Student: A glutamate sits on a strand beside a patch of leucines in our target, a eukaryotic Pirin N-terminal domain-containing protein. We start with a 63-residue minibinder.

Target: MFKPRQIAQKFVAREQSEGAGARVYRSIGSAQLRSLDPFLVLDEASVGLPGGFPAHPHRGFETVSYMLPTSKGHFQHEDFLGNKGTLQPGDLQWMTAGRGIMHSEMPKTREPAHGLQLWVNLPKHRKMIEPRYQDVPRESVPHAFNDDKSVEALVFAGEVFGQRGPIETEAPVTSPARVSRSFDAQRARVRD

Starting binder: MSDDFRIIRLPFETDDGSYSIYQIKNEATGEQHVFIFNDDDDDDDSEDVVEAEVDEALRLILE

The two are predicted to dock like this:
């Protein structure tokens, strides 16, 4: 027997401007929900050239970037240490900023790059750790299902439905995931 | 209808209890809904919890 779910809060996120020419929907970090420790910011962003997020610092937290599979554009990232790469549709990047990193996140083309970014606070004793990246291409993100396959989870970290995600977090998060609800269990099995 | 929603689930724990935040994008309307559920008194079956929370959130969005 399932209990009714208790909702502590609900709202609709509002669009706002960020970076250079980017539009975002901010669900954590907005006036409606200013913070929710350990979560500092949760943005959905869409931006193409000449817009983007030019060089900017991060310190004391982690960022999780997920390029939506429906994105038409790609993001390019580069930091002041010479690390660089491209996030393609479905790719996941977990960046531990720790003691600090300066980086940019720019669309590759005029086609909008469309993705999500989550900021996760580090506990006090881990805010000064060395920066690092954990890049997970889309084919390496596990797909987990409940018993009747009516719910699918793309598991970023931790364990969901018996599958462990690829990310080793420094922050105290449990099992962040993208979830899909299907009423047709056969259809939920998209690829072998 | 199930493919019209993008759902991000973030379970987390605080001194005051266990919660799950959901960001749910209605791809047909462009509206981005945010739900925070209280998970404190749930049984240990996480499959039942995720299904119930998603179903309740979708019901309220489609209401």
């Amino acid at each position: 027997m399932f209990k009714p779910r208790q909702i502590a809060q609900k709202f609709v996120a509002r669009e706002q401007s960020e970076g250079a020419g980017a539009r975002v929907y901010r669900s954590i970090g907005s006036a409606q929900l200013r913070s929710l420790d350990p979560f500092l910011v949760l943005d959905e962003a869409s931006v193409g050239l000449p817009g983007g997020f030019p060089a900017h610092p991060h310190r004391g937290f982690e960022t999780v970037s997920y390029m939506l599979p429906t994105s038409k554009g790609h993001f390019q990232h580069e930091d002041f240490l010479g690390n660089k790469g491209t996030l393609q549709p479905g790719d996941l990047q977990w960046m531990t900023a720790g003691r600090g990193i300066m980086h940019s996140e720019m669309p590759k083309t005029r086609e909008p790059a469309h993705g999500l970014q989550l900021w996760v606070n580090l506990p006090k004793h881990r805010k000064m750790i060395e920066p690092r990246y954990q890049d997970v291409p889309r084919e390496s993100v596990p797909h987990a299902f409940n018993d009747d396959k009516s719910v699918e989870a793309l598991v970023f970290a931790g364990e969901v439905f018996g599958q462990r995600g690829p990310i080793e977090t420094e922050a105290p998060v449990t099992s962040p995931a993208r979830v899909s609800r299907s009423f047709d269990a056969q259809r939920a099995r998209v690829r072998d | 209808m199930s493919d019209d929603f993008r759902i991000i689930r973030l379970p987390f724990e605080t001194d005051d209890g266990s919660y799950s935040i959901y960001q749910i994008k209605n791809e047909a309307t462009g509206e981005q809904h945010v739900f925070i559920f209280n998970d404190d008194d749930d049984d240990d079956d996480s499959e039942d919890v995720v299904e119930a929370e998603v179903d309740e959130a979708l019901r309220l969005i489609l209401e």

Tutor: That glutamate is the target's E44. Every structure and verdict here comes from computed predictions, with no affinity measured. Mutations always refer to the binder, and each design is compared with the working design, the best so far.

Student: On the binder's third strand, F35 touches target I7 and K10, while I36 pairs with target A8 and Q9 and contacts L33 and L36. Would F35Y with I36M beat the starting binder?

Tutor: Probably not; they're predicted to be even, so neither is kept. Y35 retains its contacts, and M36 gives up only target L33. Both positions seem to tolerate a similar side chain.

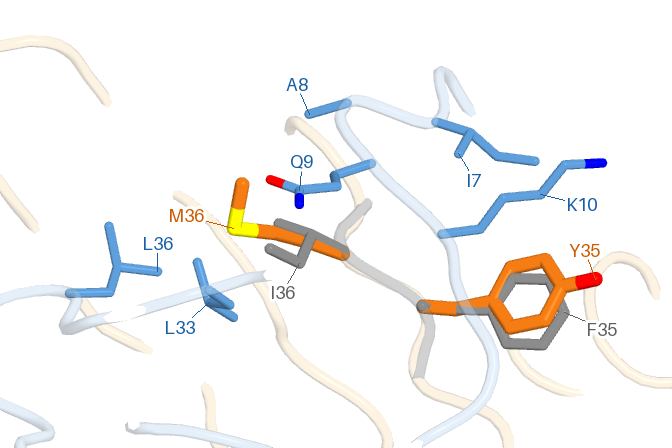
Binder mutations I36M and F35Y near target I7, K10 and L36, with old side chains gray, new ones orange and target residues blue. The close-ups each come from a single predicted structure, whose polar contacts are dashed; the discussion ignores those that don't recur across predictions.

Student: How do I36T and L60Y affect recognition? The binder's L60, on its helix, only grazes target I7.

Tutor: Predicted recognition suffers. Y60 reaches target I7 and K10, but T36 loses target L33 and L36. A polar side chain probably suits those leucines poorly.

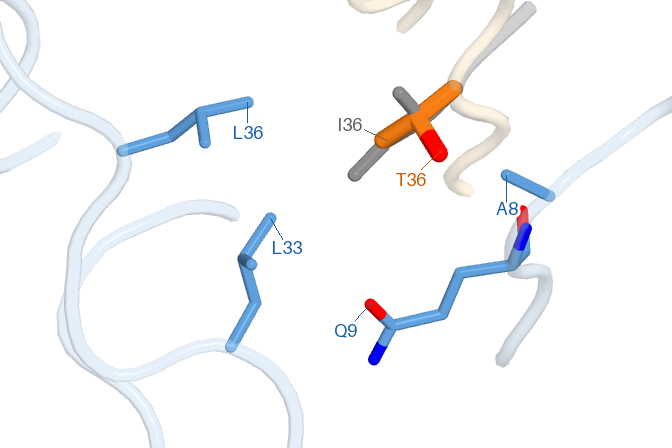
I36T beside target A8, Q9, L33 and L36.

Student: On the binder's first strand, R6 salt-bridges target E44, I8 touches target L116, and L10 meets target F39 and L118. What do R6F, I8T and L10I do to affinity?

Tutor: They lower it sharply in the prediction. T8 and I10 retain those neighbours, but F6 cannot bridge to E44, and the binder shifts. The lost charge may matter, though no mutation is isolated.

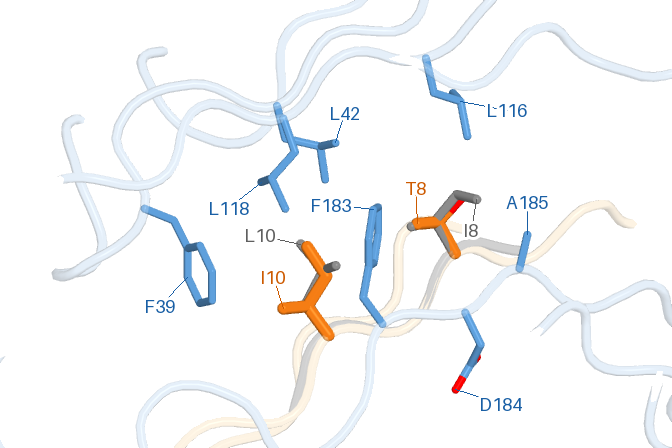
L10I and I8T near target F39, L116, L118 and F183.

Student: The binder's K25, on its second strand, also salt-bridges target E44. Briefly, how does K25L, with I36V beside the target's leucines, change binding?

Tutor: The pair erodes predicted binding. V36 still touches target L36, while L25 finds no lasting partner. Removing a positive charge from E44 is the likelier cost.

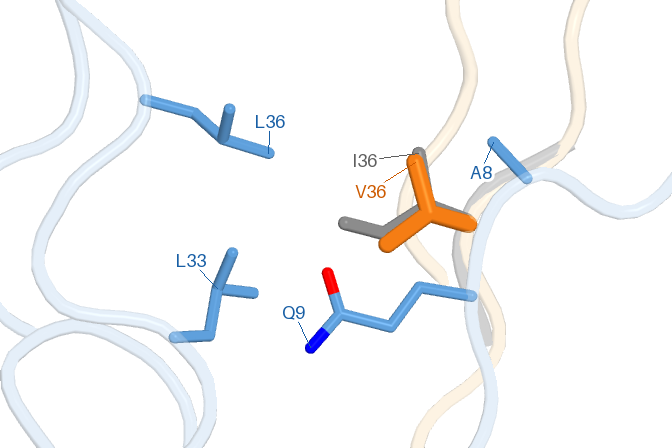
I36V beside target A8, Q9, L33 and L36.

Student: I need to at least match the working design. Binder F12 rests on target L36, P38 and F39, E53 brushes target R5, and D55 salt-bridges target R181. Do F12M, E53A and D55L together clear that bar?

Tutor: No, they're predicted to fall far short. M12 holds only target L36, A53 and L55 make no stable contact, and the binder moves. Thinner packing and lost helix charges could both contribute.

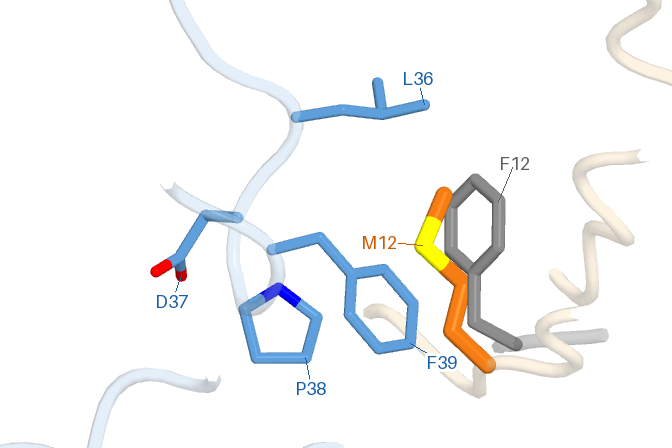
F12M near target L36, D37, P38 and F39.

Student: Binder T14 has no regular partner, D42 salt-bridges target R5 from a loop, and L60 skims target I7. Would T14H, D42S and L60Y come out ahead?

Tutor: Probably not; the prediction is a tie, so nothing changes. H14 hydrogen-bonds to target D37's backbone, and Y60 touches target I7 and K10. S42 loses R5, but binder E53 bridges to it, perhaps compensating.

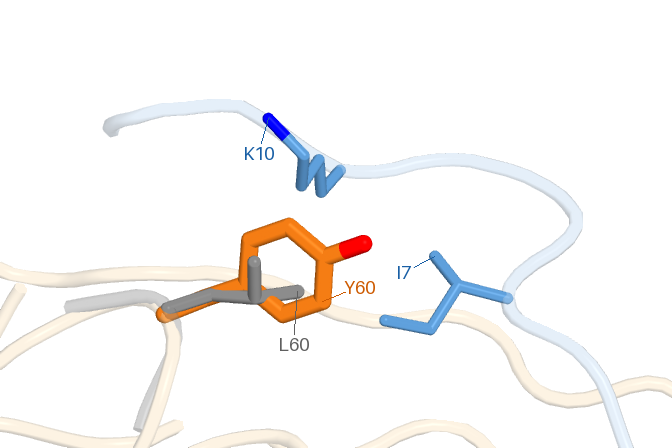
L60Y beside target I7 and K10.

Student: Help me understand Q23L, K25P, D42E and L60E. Binder Q23 hydrogen-bonds to target S27; the others contact target E44, R5 and, faintly, I7.

Tutor: Recognition is expected to suffer. E60 gains a salt bridge to target K10, but L23 loses S27, P25 loses E44, and E42 hardly reaches R5. The binder shifts, possibly because proline disrupts its strand.

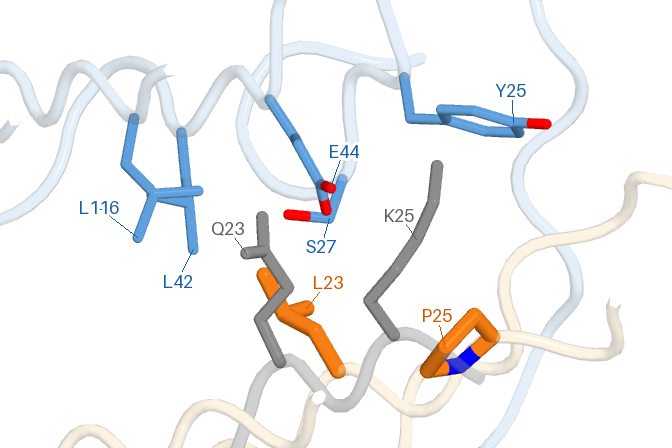
Q23L and K25P near target S27, L42 and E44.

Student: What do R6Q, L10F, E51R and E53S do to affinity? Binder R6 and E51 salt-bridge target E44 and R181, L10 lies against target F39 and L118, and E53 grazes target R5.

Tutor: Computed affinity drops. Q6 and R51 lose their bridges, S53 bonds to R5's backbone, and F10 meets target L42 and L118 as the binder shifts. Lost charge pairing or added bulk might be responsible.

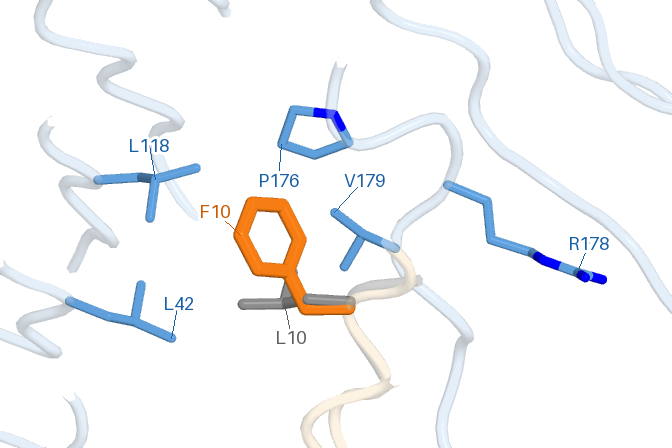
L10F near target L42, L118 and P176, with the old binder laid onto the new pose.

Student: How do F12R and D55E change binding? The old residues contact the target's L36-to-F39 loop and R181, respectively.

Tutor: Predicted binding stays as is, and so does the working design. The binder shifts and E55 loses R181, but R12 lies along target L36, D37 and P38, hydrogen-bonding to D37's backbone. An aromatic ring apparently isn't essential there.

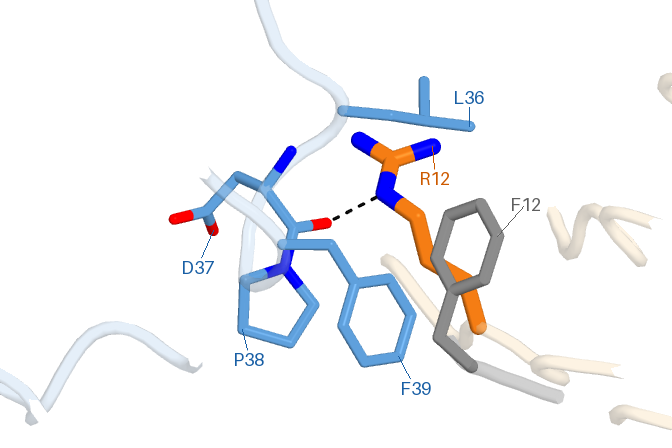
F12R near target L36, D37, P38 and F39.

Student: Do S2V, Q23M and D48L at least match it? Binder S2 brushes target R181 and S182, Q23 bonds to target S27, and D48 has no consistent contact.

Tutor: No, they're expected to fall short. The binder shifts, V2 stays peripheral, and L48 finds target F2. M23 keeps target L42 but loses S27, as leucine did, hinting that this hydrogen bond helps.

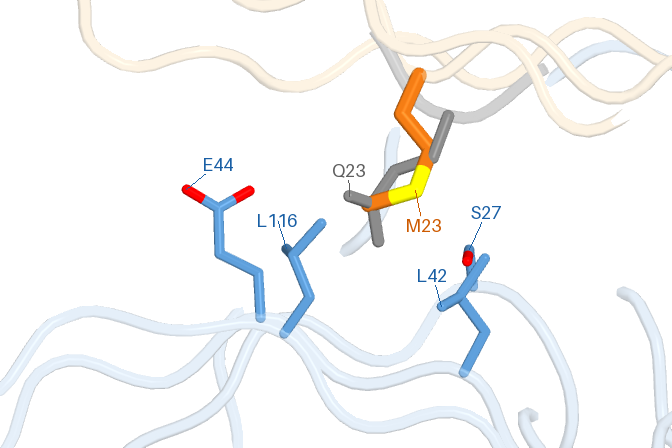
Q23M near target S27, L42 and E44.

Student: On the third strand, binder Q32 pairs with target A13, touches Y25 and hydrogen-bonds to E44, while I36 meets the target's leucines. Would Q32R with I36V beat the working design?

Tutor: Most likely, yes, and this becomes the working design. R32 hydrogen-bonds to Y25 and salt-bridges E44, replacing binder K25's bridge. V36 makes the same contacts as in its earlier, weaker design, so arginine is the likelier source of the gain.

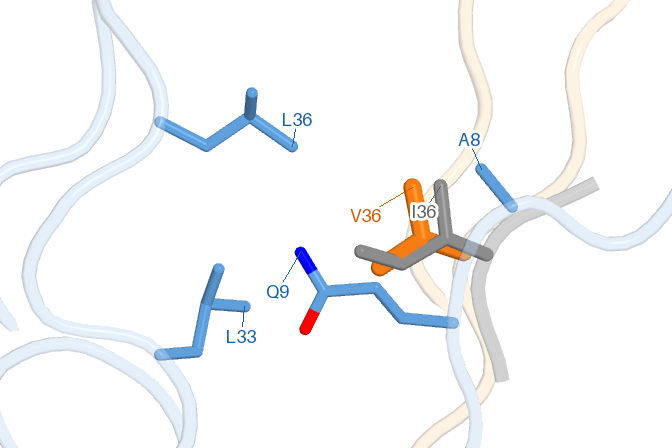
I36V near target A8, Q9, L33 and L36.

Student: How is recognition affected by I7V, P11D, F12Y and E47D? Binder I7 and P11 pair with target V179 and T174, F12 covers target P38 and its neighbours, and E47 touches target N146 and F161.

Tutor: Predicted recognition improves, and all four carry forward. The first strand changes partners: V7 pairs with target Q186, and D11 with S182 while salt-bridging target R5. Y12 keeps P38, and D47 bonds to F161's backbone. Replacing proline frees a backbone NH, which may favor this pairing.

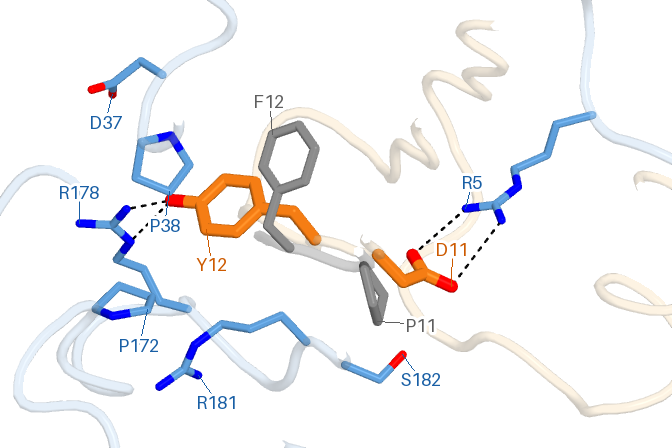
F12Y and P11D near target R5, P38, R181 and S182.

Student: What do R6D, V36I and E53D do to affinity? Binder R6 salt-bridges target E44, V36 pairs with target A8 and Q9, and E53 grips target P4 and R5.

Tutor: They lower predicted affinity. I36 regains target L33 and D53 still bridges R5, but D6 has no partner. Placing an acid near E44 is plausibly the main cost.

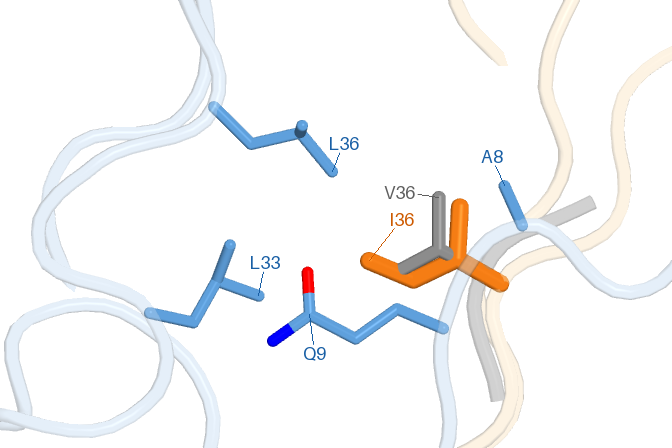
V36I beside target A8, Q9, L33 and L36.

Student: Binder F5 pairs with target A188, I8 nestles against target L116, F183 and A185, N38 pairs with target Q6, and A52 touches target P4. How do F5K, I8E, N38H and A52M change binding?

Tutor: They erode it in the model. H38 keeps its pairing and M52 reaches target F2, but K5 loses A188 and E8 retains only L116. Charges probably fit these nonpolar contacts badly.

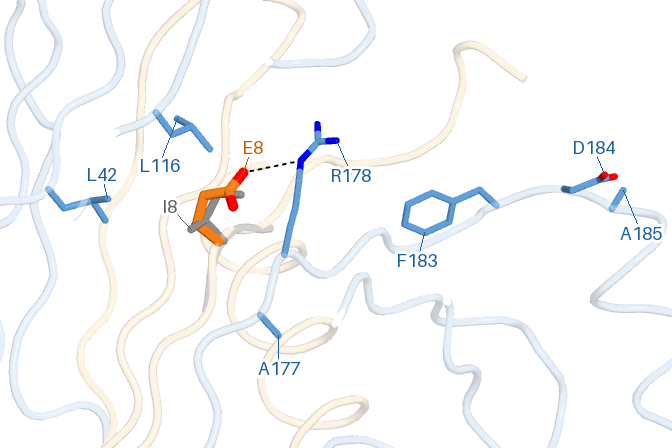
I8E near target L116, F183 and A185.

Student: Do F5W, V7Q, S20W and R32V hold the working design's level? The old residues bond to target A188, Q186, R5 and E44, respectively.

Tutor: No, the prediction falls far below it. W5 and Q7 lose their backbone pairing, W20 trades its hydrogen bond for packing, and V32 loses E44, although binder K25 bridges it again. The loosened first strand may explain much of this.

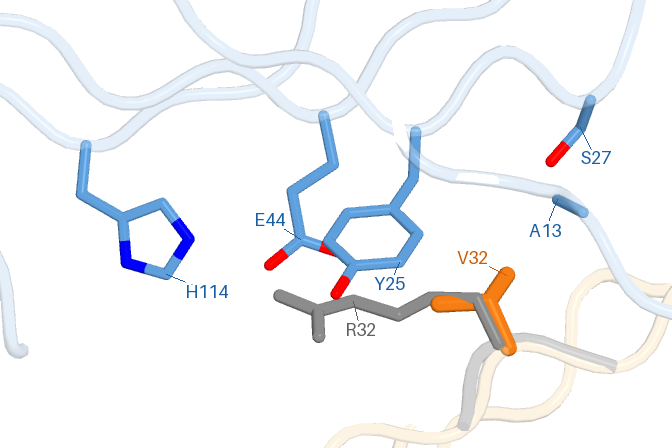
R32V near target A13, Y25 and E44.

Student: Binder S2, E13 and D45 only skim target R189, S180 and R5, respectively. Would S2E, E13S and D45P beat the working design?

Tutor: Most likely, yes, so all three are kept. E2 rests against R189, P45 against R5, and S13 pairs with S180's backbone. Extending the strand pairing may help, though the credit can't be divided.

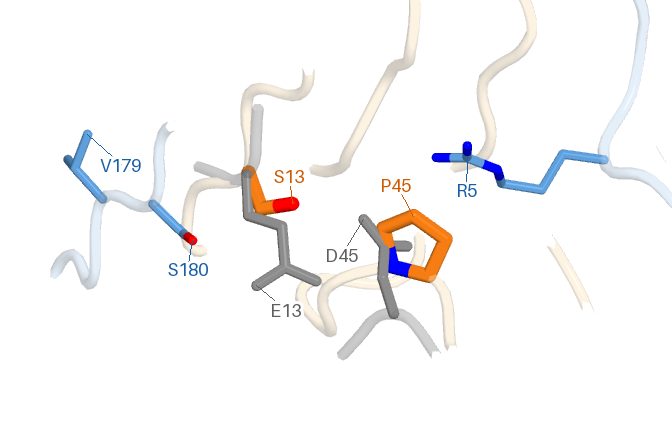
E13S and D45P near target R5, V179 and S180.

Student: What happens to recognition with R9Y, Y19P and Q23S? Binder R9 pairs with and salt-bridges target D184, Y19 holds target L36, D37 and F39, and Q23 bonds to target S27.

Tutor: Predicted recognition suffers. S23 keeps its bond, but P19 loses Y19's contacts, and Y9 pairs with target F183 instead. The strand slips along its partner, which probably adds to the cost.

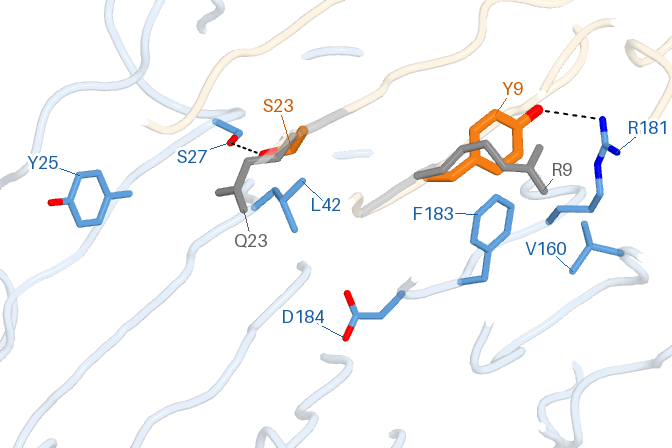
R9Y and Q23S near target S27, R181, F183 and D184.

Student: Which design is best overall?

Tutor: The one carrying S2E, I7V, P11D, F12Y, E13S, Q32R, I36V, D45P and E47D. It is predicted to bind far better than the start, with a confidently modelled interface.

Final binder: MEDDFRVIRLDYSTDDGSYSIYQIKNEATGERHVFVFNDDDDDDPSDDVVEAEVDEALRLILE

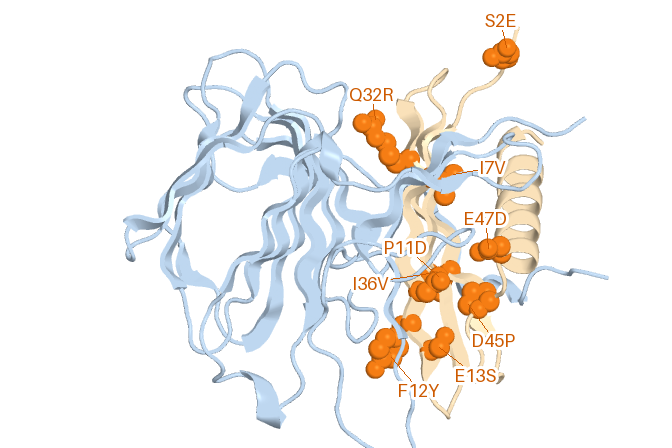
The final complex, target pale blue and binder pale orange, with side chains that differ from the start as orange spheres.

Student: So what does this target want?

Tutor: The predictions favor backbone pairing on two edges: binder positions 5 to 13 along target S180 to A188, and 32 to 38 along target Q6 to A13. They favor binder arginines at 6 and 32 for target E44, and at 9 for target D184. Nonpolar side chains suit binder positions 8 and 10, facing target L116, L118 and F183, and position 36, facing target L36. Tyrosines at binder 12 and 19 cover the target loop around P38, a hydrogen-bonding residue at 23 meets target S27, and an acid at 53 meets target R5.

Most mutations came in groups, so the cautions are inferences: avoid stripping positive charge from around target E44, putting polar groups at binder 8 or 36, or introducing proline into the binder's strands.